# A nanobody interface with a DUF3224 domain

The target was a DUF3224 domain-containing protein from Pseudoteredinibacter isoporae.

Target sequence: MALTINAQVQVQQWDEHEYMEGTNIHKQSQADIKQRYSGDLEGSSELRYLMSYPDETQAKFVGFEHVSGDWQGKPFGLVLEHHGEFKNGVASSQFEVLSASGAFAHHLGHGRFAAGKGGSFSFELELEER

Starting nanobody, numbered sequentially along the chain: QVQLVESGGGLAQAGGSLRLSCAASGRTISTLNTAWFRQPPGKEREFVAAGIPSDGKTYYADSVKGRFTISRDNAKNTVYLQMNSLKPEDTAVYYCAATDFNVPRIVFLYAYWGQGTQVTVSS

The two are predicted to dock like this:
Amino acid sequence: MALTINAQVQVQQWDEHEYMEGTNIHKQSQADIKQRYSGDLEGSSELRYLMSYPDETQAKFVGFEHVSGDWQGKPFGLVLEHHGEFKNGVASSQFEVLSASGAFAHHLGHGRFAAGKGGSFSFELELEER
Amino acid sequence: QVQLVESGGGLAQAGGSLRLSCAASGRTISTLNTAWFRQPPGKEREFVAAGIPSDGKTYYADSVKGRFTISRDNAKNTVYLQMNSLKPEDTAVYYCAATDFNVPRIVFLYAYWGQGTQVTVSS
């Protein structure tokens, strides 16, 4: 049985540092990020992205997000693997559920986000019983 | 709320200089990450420079590194962009932006924006 989860996400902290300077490669950075979830999920997450900037208008990023909170009053945990980009003024990601606990312990899933303004974005997660 | 107003744009010759100013009001800039972005004609808005007070570092796009300098005057609540050795490719609308996040380059994380000031560099 498929379960669709919709939430709003607000970046609470974004701490990004370049780590490869003075080389003949694109800019590389890491970002440590904290987020608040509301909607179907009520909770928070911590994530780390590795960022690559092919030019000054776009980025590609990958990373892992650890989400914890409550769904319908039941605690849950998720580890998400993100693959995303910033392009054409839009940040977006597709992600897979690498592990799940609590309310979602017997589920597999994937999802996506698309960024809004000011670090706010929509979050959509599809879960299926395994 | 933070209001940002750019000034100092205009016409310049290649090899010349301009200094852009961004006056902030509503909050002090001492705790804000501030940046300059630009939008060349017919192109997407791109990162130019950022100043991050929490780590004391400045960040630059490769195309402007060594030519442009971002700075701030906290007493005047103003951010500056000194643009030297100007090239026709620097022609763009320049925007001042600010955010509470430690983010040098990601435009959608900047919450506060100025109206923009035109810089035109002729050959």

All structures and changes in binding described here were computed rather than measured.

## CDR3 and the target's strands

The first trial changed the binder's alanine 111 to leucine, and predicted affinity held about level. Ala111, in the third complementarity-determining region (CDR3), had no steady contact, whereas leucine reached Gly118 in a target loop. Touching that glycine apparently added little. The starting design remained the reference, the best design so far, on which each trial was built.

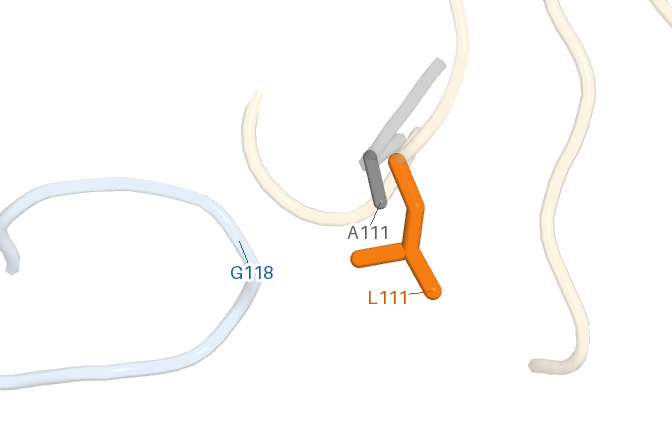
Alanine 111 to leucine beside target Gly118, with the old side chain gray, the new one orange and target residues blue. Only one of the repeated predictions is pictured each time, with dashes for its possible hydrogen bonds; some don't hold up in repeat predictions, and the text doesn't count them.

The next substitution was isoleucine 106 to leucine in CDR3, and the prediction was improved binding. Isoleucine had packed against only the target's Tyr53, while leucine also reached Trp14, Met51 and Phe86. Leucine branches farther from the backbone, which probably let it fit this hydrophobic patch better. Although the binder's Phe108 lost contact with target Gly119, the variant became the reference.

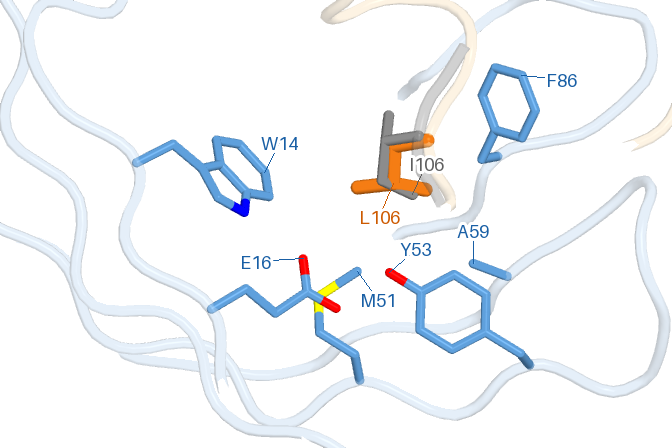
Isoleucine 106 to leucine among target Trp14, Met51, Tyr53 and Phe86.

For the variant combining leucine 106 to isoleucine with leucine 109 to aspartate, binding was expected to be far weaker than the reference's. No reliable bound arrangement emerged. The starting design had docked with Ile106, so the loss of docking pointed to Asp109. Leu109 had rested on the target's Trp14, where a carboxylate would plausibly give up water without finding a compensating partner.

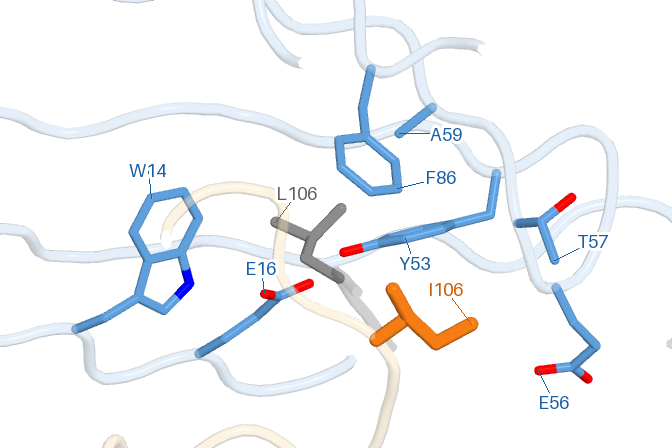
Leucine 106 to isoleucine, with target Trp14, Tyr53 and Phe86.

## The strand around target Trp14 and the Glu56 loop

Relative to the reference, asparagine 102 to lysine together with valine 103 to alanine made the nanobody a far better predicted binder. Lys102 kept the backbone hydrogen bonds to the target's Trp14 and Glu16. It replaced asparagine's hydrogen bond to target Asp15 with packing and formed a hydrogen bond to His17. Ala103 touched Trp14, as valine had. A positive charge may have suited this acidic strand, and a smaller neighbor may have eased the fit, but their contributions were not separated. Both were carried forward.

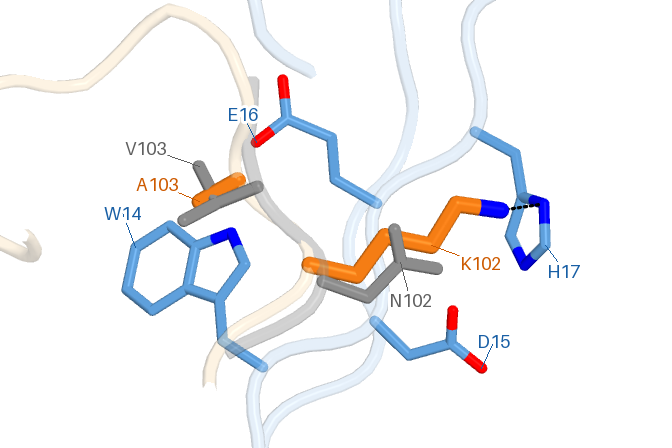
Asparagine 102 to lysine and valine 103 to alanine along target Trp14, Asp15, Glu16 and His17.

The computed effect of alanine 103 to phenylalanine was a large reduction in target engagement. The ring lost alanine's contact with target Trp14 and only grazed Glu16. Elsewhere, the binder's framework residue Phe47 lost its backbone hydrogen bond and packing with target Glu56, and its Tyr59 left target Glu18. Position 103 seemed to lack room for a ring.

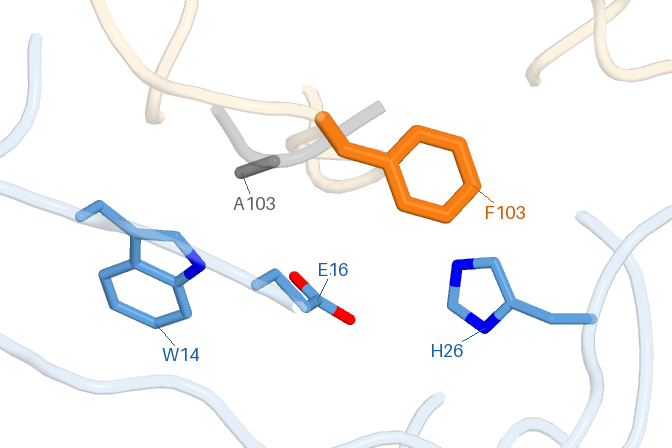
Alanine 103 to phenylalanine near target Trp14 and Glu16.

Engineered into the reference, arginine 105 to asparagine greatly loosened predicted binding. This CDR3 arginine had formed salt bridges with the target's Glu18 and Glu56 and packed against Tyr53 and Lys27, despite sharing the lysine's charge. The short, neutral asparagine offered only a hydrogen bond to the Glu56 backbone. The binder's Glu46 and Phe47 also let go of Glu56, suggesting that arginine helped hold that loop against the framework.

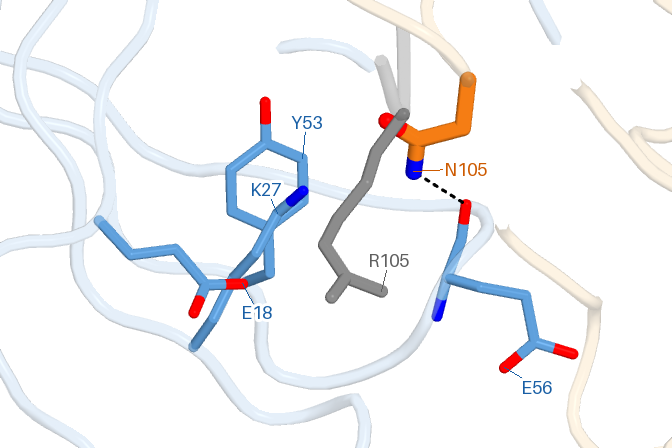
Arginine 105 to asparagine, with target Glu18, Lys27, Tyr53 and Glu56.

As a result of lysine 102 to asparagine and leucine 106 to isoleucine, predicted affinity decreased. Asn102 exchanged the hydrogen bond to target His17 for one to Asp15, and Ile106 kept target Tyr53 but lost Trp14 and Met51. The binder's Phe108 also traded packing on target Trp14 and Phe121 for Gly119. Ala103 alone thus did not sustain the earlier gains, though the cost of each reversal remained unresolved.

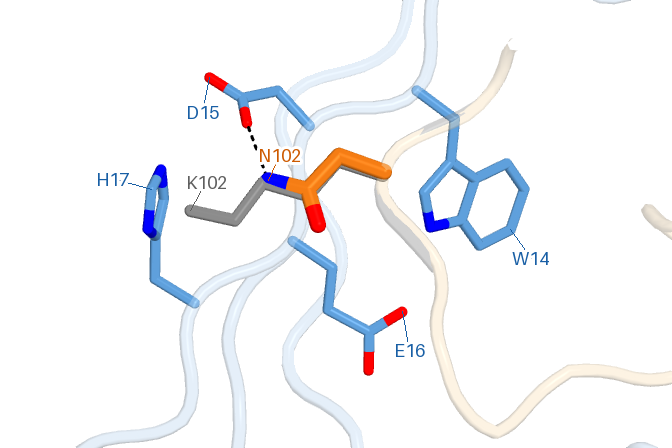
Lysine 102 to asparagine beside target Trp14, Asp15, Glu16 and His17.

## The aromatic surface and its borders

With leucine 109 to phenylalanine in CDR3, the prediction was greatly weakened binding. Leucine had touched only the target's Trp14, and the ring added Val11, Phe86, Ala91 and Phe121. However, the nanobody shifted, and its framework residues Glu44, Glu46 and Phe47 lost contacts with target Asn88 and Glu56. The extra local packing apparently came at the expense of the wider fit.

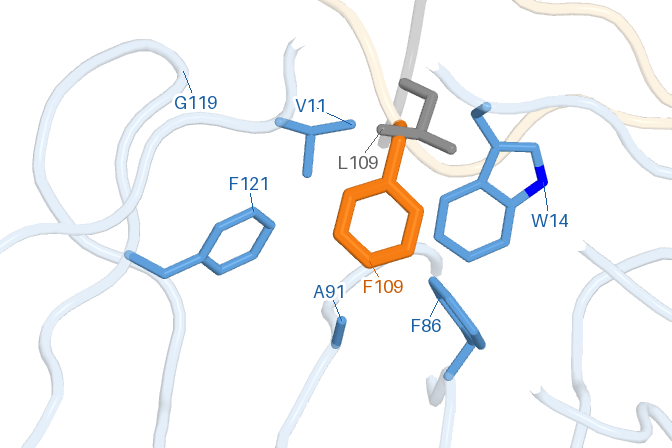
Leucine 109 to phenylalanine among target Val11, Trp14, Phe86, Ala91 and Phe121.

The arginine 105 to histidine variant was expected to bind far more weakly than the reference. Histidine packed against the target's Ile25 and Tyr53 but made neither of arginine's salt bridges, and the framework again lost contacts with target Glu56. Like asparagine, histidine is shorter than arginine and largely uncharged, so reach and charge probably mattered here.

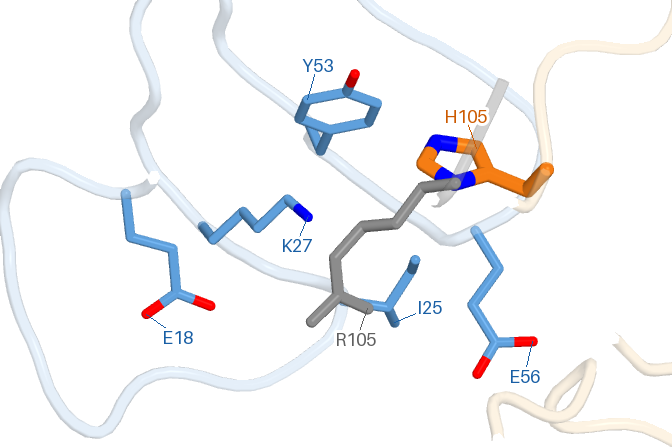
Arginine 105 to histidine, with target Glu18, Ile25, Tyr53 and Glu56.

Relative to the reference, phenylalanine 101 to isoleucine gave a much poorer predicted binder. The CDR3 ring had lain along the target strand from Val11 through Trp14, whereas isoleucine kept only Val11 and Gln13. Framework contacts with target Glu56 also disappeared. Hydrophobicity alone seemed insufficient where a broad, flat ring had covered the strand.

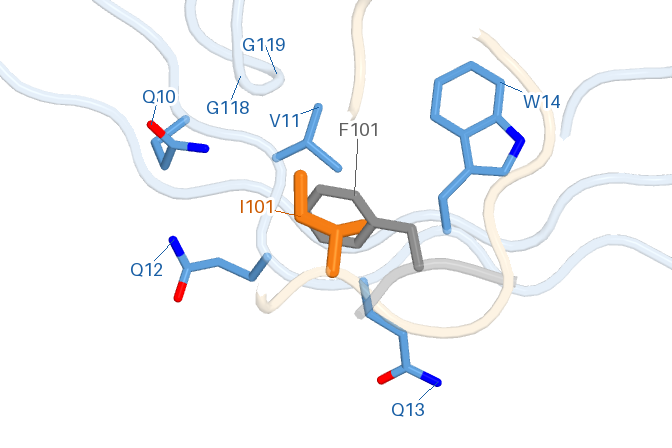
Phenylalanine 101 to isoleucine along target Val11, Gln12, Gln13 and Trp14.

Leucine 109 to tryptophan sharply reduced modelled target engagement. As phenylalanine had, tryptophan reached beyond the target's Trp14 to Val11, Phe86, Ala91 and Phe121. The nanobody again moved, gaining contacts with target Gly89 and Glu16 while losing framework contacts with Asn88 and Glu56. Both rings appeared too bulky for the original arrangement.

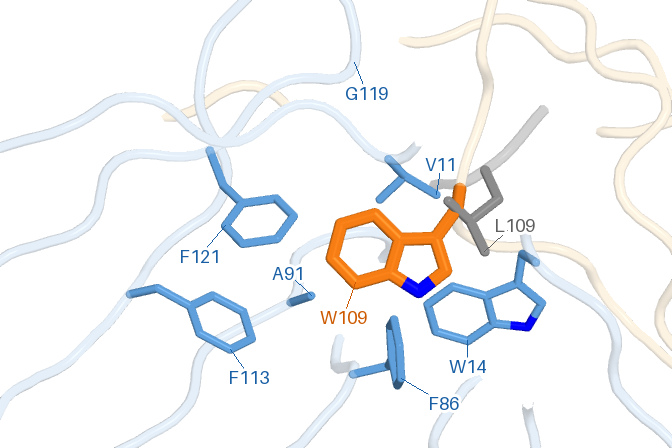
Leucine 109 to tryptophan among target Val11, Trp14, Phe86, Ala91 and Phe121.

## CDR2 and target Glu18

Introduced into CDR2 of the reference, tyrosine 59 to tryptophan loosened predicted binding. Both rings packed against the target's Glu18, and no other contact changed, so the contacts did not explain the decline.

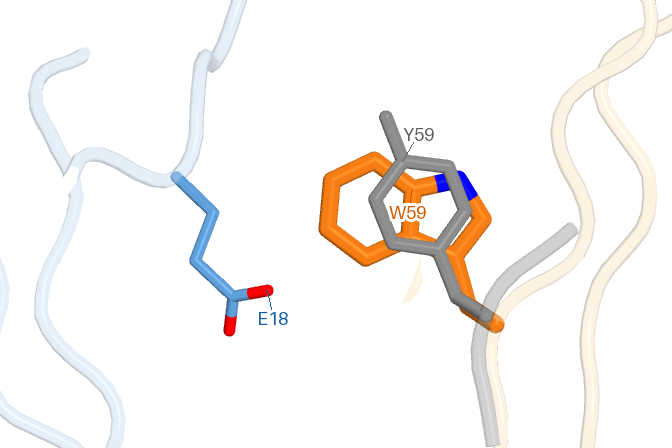
Tyrosine 59 to tryptophan beside target Glu18.

As a result of tyrosine 59 to arginine, computed affinity fell. Although a salt bridge to target Glu18 might have seemed possible, arginine made no lasting contact. The binder's Lys102 also lost its hydrogen bond to target His17. A nearby opposite charge evidently did not guarantee pairing.

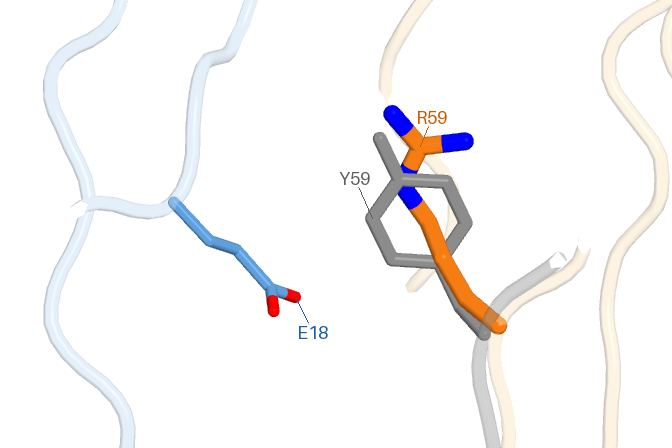
Tyrosine 59 to arginine near target Glu18.

For tyrosine 59 to leucine, the prediction was much weaker binding. Leucine likewise lost touch with target Glu18, and the hydrogen bond from the binder's Lys102 to target His17 again disappeared. Tyrosine's particular shape may have suited this site, but the contacts did not show why leucine fared worse than arginine.

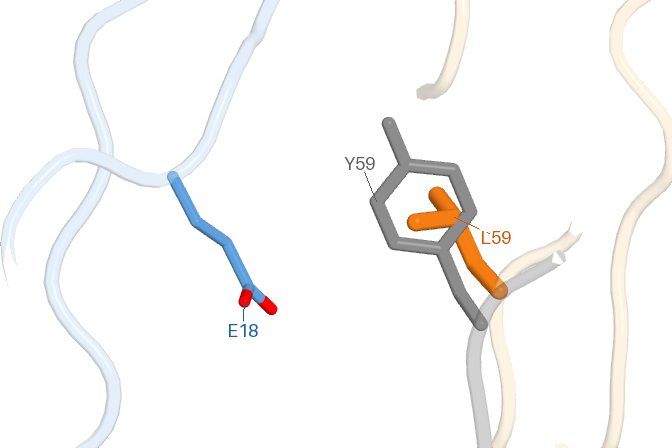
Tyrosine 59 to leucine near target Glu18.

## CDR3 around target Phe86

With alanine 103 to valine and phenylalanine 108 to tryptophan, binding was expected to fall far below the reference's. Val103 still touched target Trp14. Trp108 retained packing on the target's Trp14, Phe86, Ala91 and Ala115 and a backbone hydrogen bond to Gly118, but lost Phe121 and the backbone bond to Gly119. Contacts from the binder's Glu44 to target Asn88 and its Lys102 to target His17 also disappeared. Crowding was plausible, though neither enlargement could be singled out.

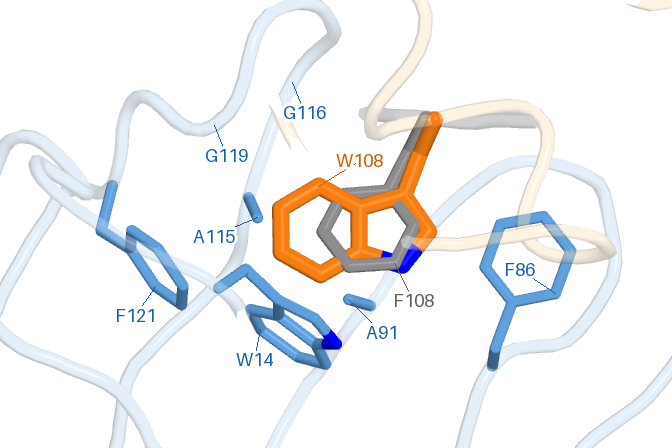
Phenylalanine 108 to tryptophan among target Trp14, Phe86, Ala91, Ala115 and Phe121.

Relative to the reference, valine 107 to serine produced a better predicted binder. Valine had packed against target Phe86, which serine only brushed, and the binder's Phe108 lost contact with target Phe121. These losses did not explain the gain, although a small polar residue may have been easier to accommodate or solvate. This variant became the reference.

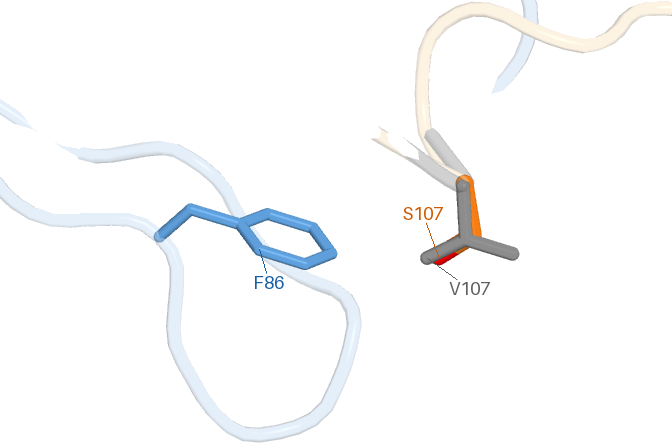
Valine 107 to serine beside target Phe86.

The computed effect of phenylalanine 101 to serine with phenylalanine 108 to valine was a steep drop in engagement. The variant could not be placed confidently on the target. Phe101 had covered the target's Val11 through Trp14, and Phe108 had packed against Trp14, Phe86, Ala91 and Ala115. Removing both rings probably stripped away too much hydrophobic surface, though their shares were unknown.

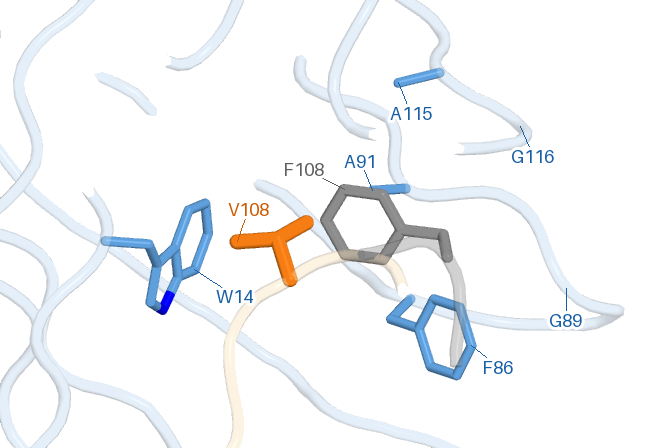
Phenylalanine 108 to valine, with the variant overlaid on the earlier design's pose, near target Trp14, Phe86, Ala91 and Ala115.

Engineered into the reference, leucine 106 to isoleucine and serine 107 to lysine loosened predicted binding. Ile106 again kept only target Tyr53, giving up Trp14, Met51 and Phe86, while Lys107 packed against Phe86 more than serine had. The decline agreed with the earlier preference for Leu106, but left lysine's own effect uncertain. The reference was retained.

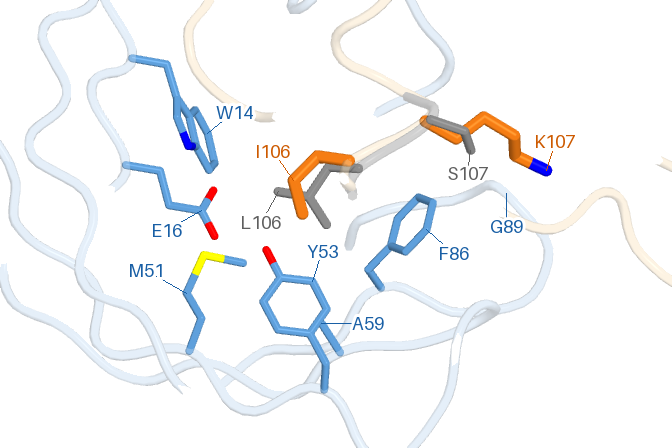
Leucine 106 to isoleucine and serine 107 to lysine, with target Trp14, Met51, Tyr53 and Phe86.

## The complete interface

The best design combined asparagine 102 to lysine, valine 103 to alanine, isoleucine 106 to leucine and valine 107 to serine. Its interface was modelled with confidence, and it was predicted to bind far better than the starting nanobody.

Final sequence: QVQLVESGGGLAQAGGSLRLSCAASGRTISTLNTAWFRQPPGKEREFVAAGIPSDGKTYYADSVKGRFTISRDNAKNTVYLQMNSLKPEDTAVYYCAATDFKAPRLSFLYAYWGQGTQVTVSS

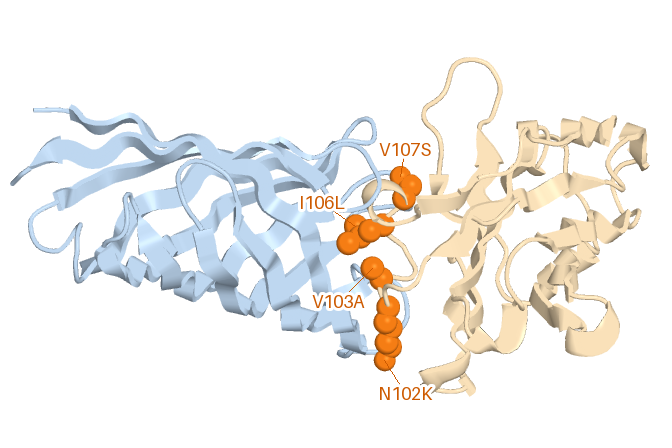
The whole final complex, with the target pale blue, the binder pale orange and side chains that differ from the start as orange spheres.

The predictions favored a CDR3 fitted closely around the target's Trp14. On the binder, this meant phenylalanine at 101 along the strand, leucine at 106 against the patch bearing target Met51, Tyr53 and Phe86, and leucine at 109. Phenylalanine at 108 and the pairing of Lys102 with Ala103 were also favored, although Phe108 and Lys102 were never varied alone. Serine was preferred to valine at 107.

Around this core, the predictions favored a long, positive Arg105 facing target Glu18, with Tyr59 packed against the same glutamate and the framework's Glu46 and Phe47 seated on the target's Glu56 loop. They disfavored a large ring at 103, rings or a negative charge at 109, shorter neutral residues at 105, isoleucine at 101 or 106, and every replacement tried at 59. Added contacts were a poor guide when they displaced the rest of the interface.